Student: A phenylalanine on one of the target's helices sits amid this binding site. What are the two proteins?

Tutor: The target is YodL-like protein from Bacillus coahuilensis, and the binder is a nanobody. Nothing here is measured; every structure and binding effect is a model's prediction.

Student: The target reads: MWEKVAQKTFFEYELTLYQTEQFGDKKGYQLVHRDTILGSTHDFALEVLYKMLNVQDSIPADYKGRYVSTGDIVQIDEGRKGSTFYRLEVGGWNRINRIHLR

The starting nanobody reads: QVQLVESGGGLVQAGGSLRLSCAASGNISLVNEWGWYRQTPGSQRELVATINPFTAGGAGNTNYVDSVKGRFTISGDNAKNTVYLQMSSLKPEDTAVYYCNLLVYDLKRNKPEDYWGQGTQVTVSS

Here is the predicted structure of the unmutated complex.
Amino acid sequence: MWEKVAQKTFFEYELTLYQTEQFGDKKGYQLVHRDTILGSTHDFALEVLYKMLNVQDSIPADYKGRYVSTGDIVQIDEGRKGSTFYRLEVGGWNRINRIHLR
Amino acid sequence: QVQLVESGGGLVQAGGSLRLSCAASGNISLVNEWGWYRQTPGSQRELVATINPFTAGGAGNTNYVDSVKGRFTISGDNAKNTVYLQMSSLKPEDTAVYYCNLLVYDLKRNKPEDYWGQGTQVTVSS
């Protein structure tokens, strides 16, 4: 029986996905999904959410949003550390100011 | 679900080189990290090298234990679900069983899982 000899630190991230009603809208963001994701970095947590909601086999049965695409916003909540906001853009997720979540 | 098969170990003279391979088979969801670890009898398994996040060609973030820096190189081949450890300038103190570790995120279960290979013996003689 082996114990893990190298500890990997995991952070518990609360991710909230916001989408507008139609692709290309600049306002009217609404919460379409929330999940707790364990990961080592924000970048990995964002990749998990993206794949979870774009790979047919992993999409929750009650998910009602679009496939995750450019313009979508994710809030990562780290409890006492507060929240960080990302928008998916060409080339990947970019950190944005909360003011853009309209 | 995921099986890891290591290869490339063996007996080599000090100053020599070996290339270890670890191939994953099965349903691999999202790779978080590949790792190589080593263990000698009576000791705890220790980290040798890790690579994350993955990229095509295996040029992701790497980390090495100090005793192998400049001598060992970890790399990956995402198309083959394989990680490598290129070992150069080998020393008798590198003698150990080398284990491959794969940390994945299971998208359906929404949690991380890791897998270990069976280990491959590396013996470095003077």

Tutor: Numbering is sequential, without an antibody scheme. Mutations are always the nanobody's, and the residues they contact are the target's. Each mutant is compared with the baseline, the best design so far.

Student: In CDR1, L30 rests against the target's helical F44, E47 and V48, while V31 grazes F44. Predict how L30W with V31I affects complex formation.

Tutor: It is predicted to be disfavoured. The nanobody shifts, with W30 moving to K51 and I31 covering F44, V48 and K51. Tryptophan may be too bulky for leucine's place.

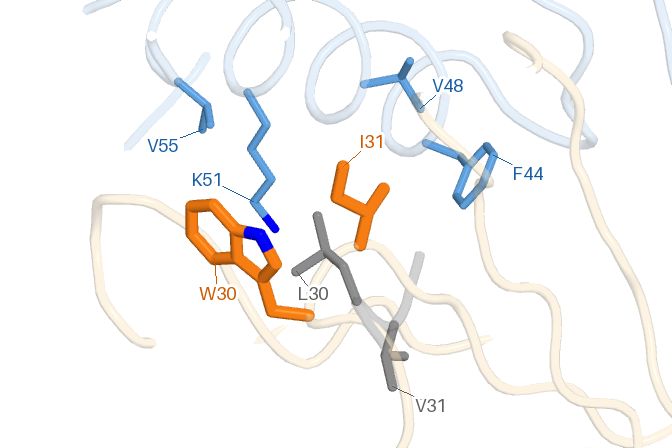
L30W and V31I near target F44, V48 and K51, with the old binder overlaid on the new pose (old side chains gray, new orange, target blue). The close-ups each come from a single predicted structure, whose polar contacts are dashed; the text goes by what most predictions agree on, which may be fewer bonds.

Student: In CDR3, L107 touches V48 and K51, and P112 touches F10 and L38. Does L107I with P112V make a weaker predicted binder?

Tutor: Yes, far weaker, with no reliable placement on the target. Both stay hydrophobic, so shape or proline's rigidity may matter.

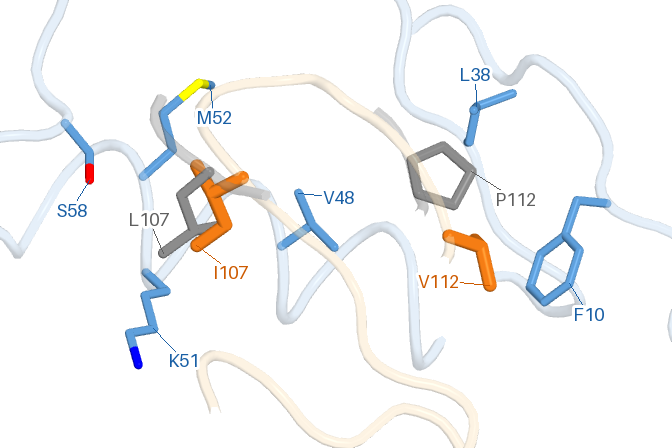
L107I and P112V near target F10, L38, V48 and K51.

Student: CDR3's Y105 lies against I37, L38, F44 and V48, hydrogen-bonding to L38's backbone. Should I expect Y105R, L30F and V31I to leave binding intact?

Tutor: Expect a change, much for the worse. No dependable pose emerges; arginine probably suits this greasy patch poorly.

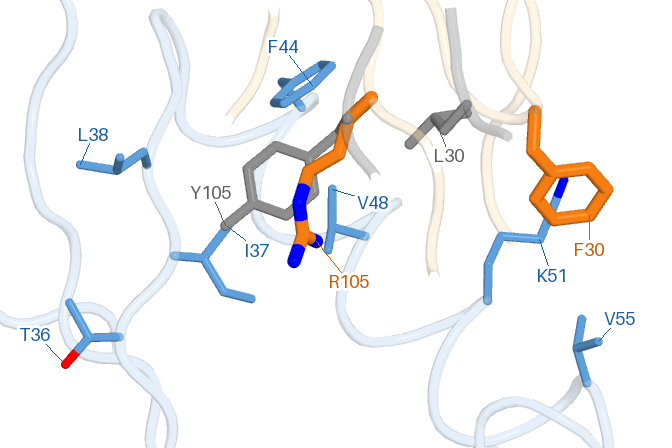
Y105R and L30F near target L38, F44 and V48.

Student: What would you expect from L30F, Y105V and L107V, whose original residues all touch V48?

Tutor: Probably weaker binding, with the pose unresolved. Valine cannot make tyrosine's hydrogen bond, though any of the three could be responsible.

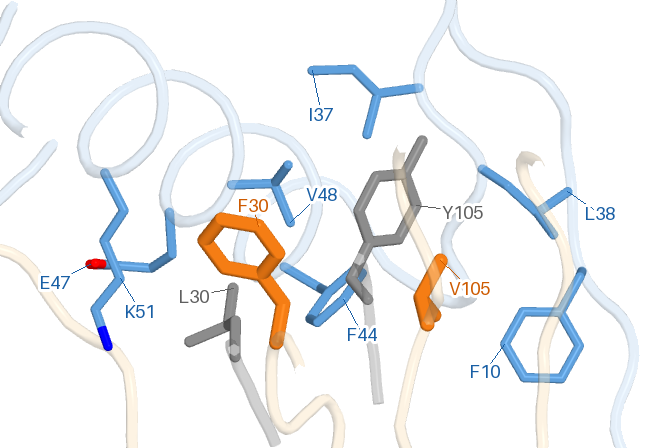
Y105V and L30F near target L38, F44 and V48.

Student: Predict the outcome of L30F, V31E and L107P, all at positions facing F44's helix.

Tutor: Complex formation is predicted to be disfavoured, and placement is uncertain. Glutamate near the target's E47 might be repelled, and proline might distort CDR3.

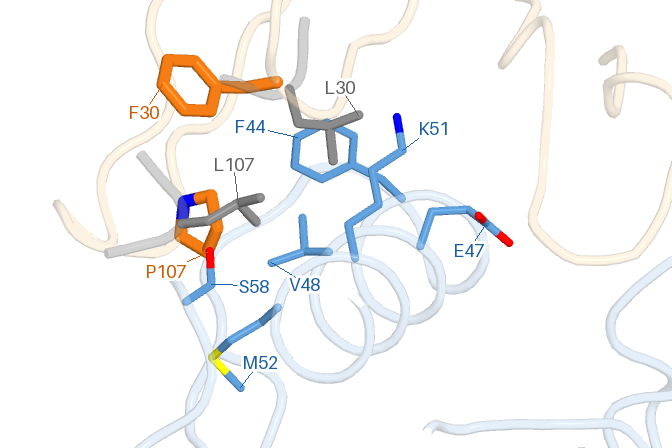
L30F and L107P near target F44, V48 and K51.

Student: CDR1's N32 touches F44. CDR3's N110 touches M52 and hydrogen-bonds to D35 and T36's backbone. Is N32Y with N110V predicted to be weaker?

Tutor: Yes, weaker, without a convincing pose. Valine's side chain cannot bond to that strand, and tyrosine may crowd position 32.

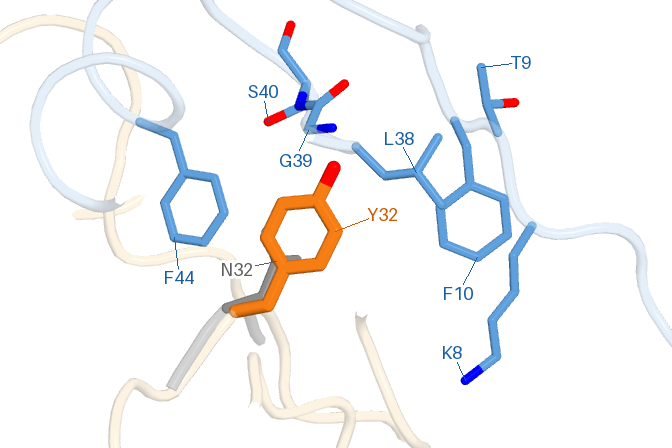
N32Y near target K8, F10 and F44.

Student: N32 and L107 touch the helix, while CDR3's D114 has no steady partner. Should I expect N32R, L107G and D114N to change binding?

Tutor: Yes, the prediction is much worse, with no settled pose. Glycine removes a hydrophobic side chain, and arginine might repel the target's K8.

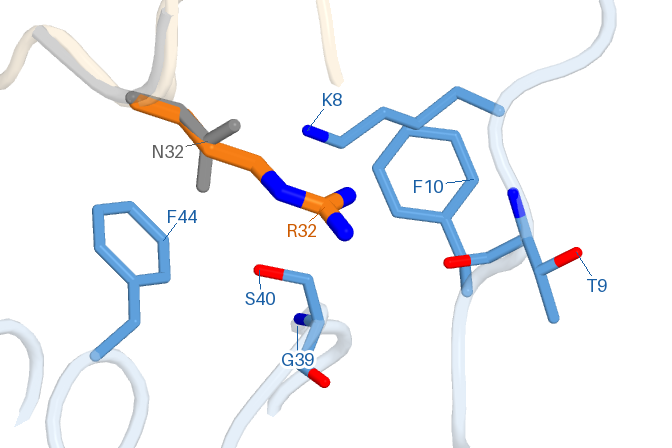
N32R, overlaid on the earlier pose, near target K8 and F44.

Student: What might L30P with N110L do, replacing a helix contact and the bonds to D35 and T36?

Tutor: Probably weaken binding greatly; no trustworthy pose is found. Leucine, like valine, lacks asparagine's polar end, and proline may bend CDR1.

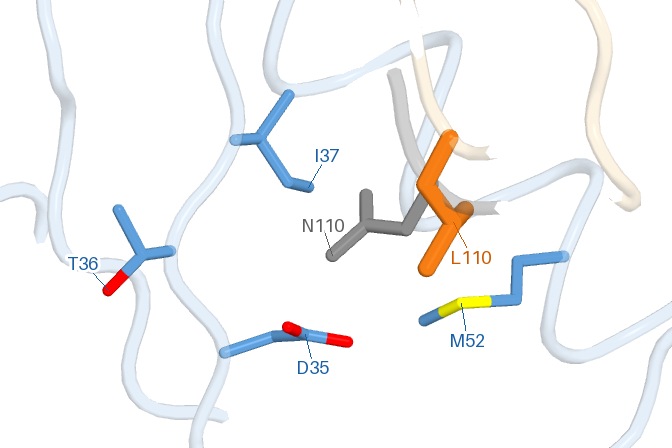
N110L near target D35, T36 and M52.

Student: V31 grazes F44, and CDR2's N52 grazes K8. Predict the outcome of V31I with N52D.

Tutor: Complex formation is predicted to be strongly favoured, making this the baseline. D52 forms a salt bridge with K8, while I31 still only brushes F44. Charge pairing is the likelier explanation, though N52D is never tried alone.

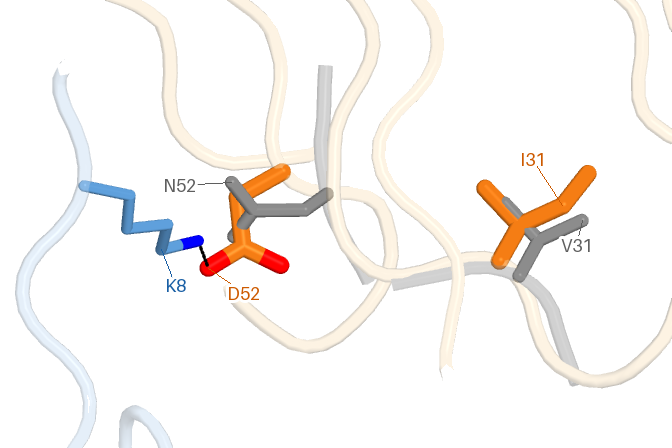
N52D and V31I, with target K8.

Student: Now CDR2's F54 touches F44 and E47; L107 touches V48, K51 and M52; and P112 touches V5, F10 and L38. Do F54M, L107V and P112I make a weaker predicted binder?

Tutor: Yes, far weaker, and it cannot be placed reliably. Losing two rings may spoil the fit against the target's phenylalanines.

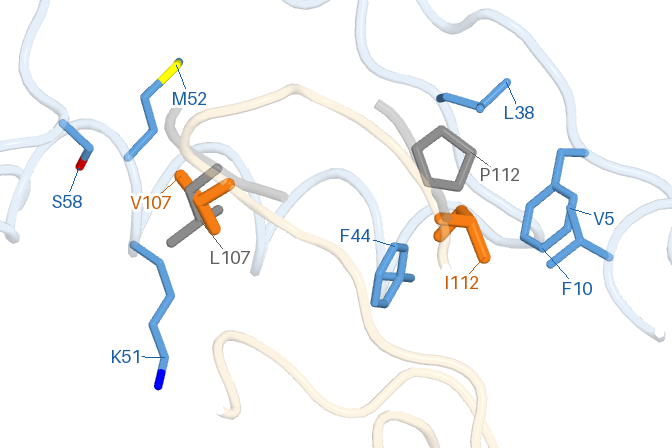
P112I and L107V near target F10, L38 and M52.

Student: L107 and N110 both touch M52, and N110 bonds to T36's backbone. Should I expect L107W with N110K to leave binding intact?

Tutor: Expect a large change for the worse. W107 hydrogen-bonds to S58 and K110 pairs with D35, but the pose shifts and their V48 and T36 contacts go. The new bonds apparently cannot compensate.

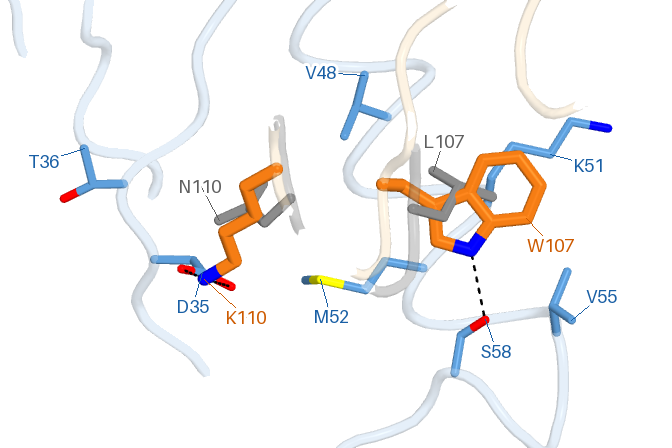
L107W and N110K near target D35, T36 and S58.

Student: L30 and Y105 both cover F44 and V48. What would you expect from L30F with Y105R on this baseline?

Tutor: Probably far weaker binding, again without a credible pose. The nanobody's D52 does not rescue this pair, which may fit the hydrophobic patch badly.

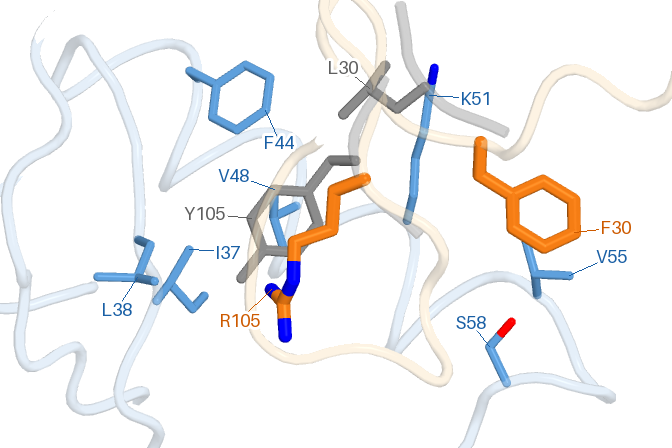
Y105R and L30F near target L38, F44 and V48.

Student: I31 brushes F44, L107 meets the helix, and CDR3's L103 touches V5, K8 and F10. Predict the outcome of I31M, L103Y and L107M.

Tutor: Complex formation is predicted to be strongly disfavoured. With no firm pose, contacts cannot say why, though tyrosine might be too large.

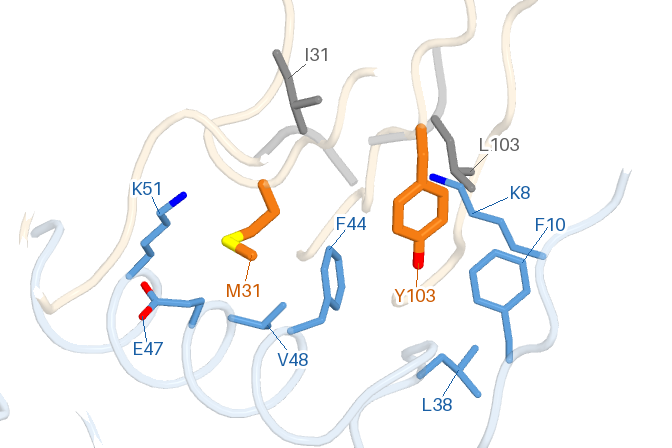
L103Y and I31M near target K8, F10 and F44.

Student: L30 covers the helix, CDR3's K108 touches D57 and S58, and D114 now touches V5. Are L30Q, K108Q and D114A predicted to weaken binding?

Tutor: Yes, greatly. The pose moves, and the replacements merely skim K51, D57 and V5, respectively. Position 30 probably needs hydrophobicity, and K108's charge may complement D57.

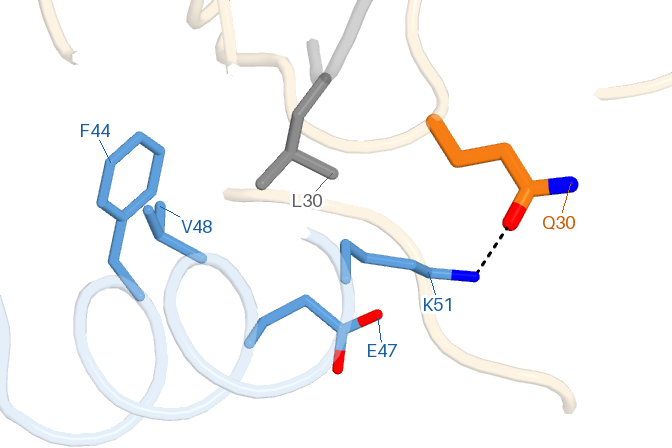
L30Q near target F44, V48 and K51.

Student: L103 sits against V5, K8 and F10, and K108 against D57 and S58. Should I expect L103K with K108R to change binding?

Tutor: Yes, much for the worse in the prediction. The nanobody shifts; R108 keeps both partners, but K103 only skims A6 and F10. A positive charge beside the target's K8 is the likelier problem.

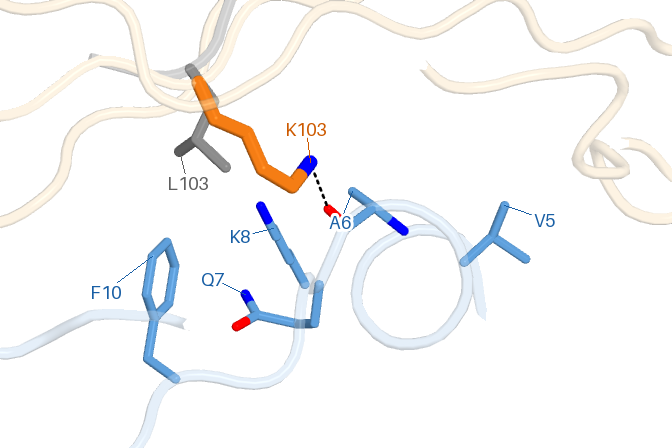
L103K near target V5, K8 and F10.

Student: L30 covers F44, E47 and V48. N32 now hydrogen-bonds to K8 and S40 and touches F10 and F44. What would you expect from L30V with N32S?

Tutor: Probably stronger binding, so this becomes the baseline. V30 keeps all three partners, S32 retains K8 and F44, and the nanobody's S29 gains a backbone bond to K51. Smaller side chains may let CDR1 settle better.

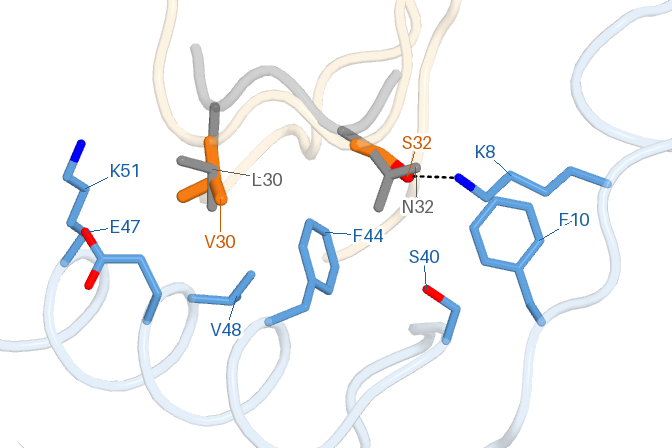
N32S and L30V near target K8, F44 and V48.

Student: CDR1's E33 forms salt bridges with K4 and K8, and Y105 still bonds to L38's backbone. Predict the outcome of E33W with Y105W.

Tutor: Complex formation is predicted to be strongly disfavoured, with no clear pose. The acid and the hydroxyl are both gone, and added bulk may contribute.

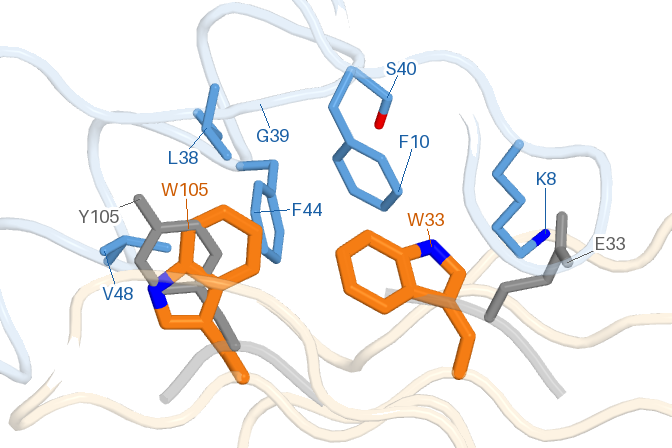
Y105W and E33W near target K8, L38 and F44.

Student: E33 pairs with those lysines. In CDR2, T55 grazes T41 and G57 has no steady partner. Do E33D, T55V and G57T make a weaker predicted binder?

Tutor: Not weaker; stronger, in fact, and all three are kept. D33 preserves both salt bridges and nestles against K8, while V55 and T57 add no contacts. The shorter acid may fit better, but the credit cannot be divided.

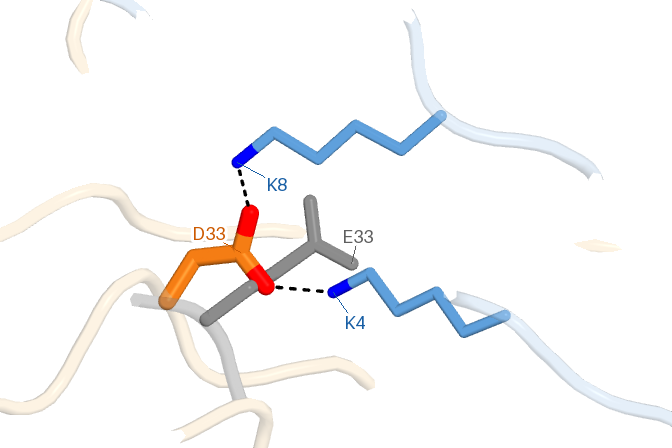
E33D near target K4 and K8.

Student: Which design comes out best overall?

Tutor: That one, carrying L30V, V31I, N32S, E33D, N52D, T55V and G57T. It is predicted to bind far better than the start, with a confidently modelled interface: QVQLVESGGGLVQAGGSLRLSCAASGNISVISDWGWYRQTPGSQRELVATIDPFVATGAGNTNYVDSVKGRFTISGDNAKNTVYLQMSSLKPEDTAVYYCNLLVYDLKRNKPEDYWGQGTQVTVSS

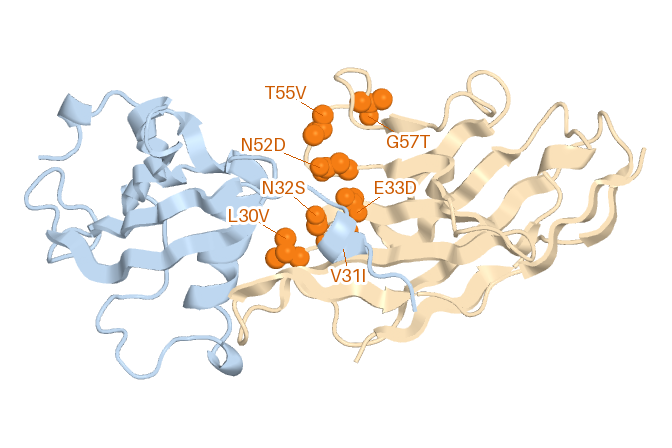
The final complex, target pale blue and binder pale orange, with changed side chains as orange spheres.

Student: What does this target want from a binder?

Tutor: The predictions favour hydrophobic cover for the target's F10, L38, F44 and V48, supplied by the nanobody's compact V30, aromatic F54 and Y105, and L103 and P112. They favour acids near the target's K4 and K8: D33 pairs with both, while D52 ends up hydrogen-bonding to S40. Position 32 seems to want something small and polar.

In CDR3, they favour keeping Y105 and N110 for their bonds to the target's strand, L107 against K51 and M52, and K108 beside D57. They disfavour bulk at 30 and 32, positive charge at 103 and 105, and even hydrophobic swaps at 107 and 112. Since every mutant combines mutations, each single-position preference remains an inference.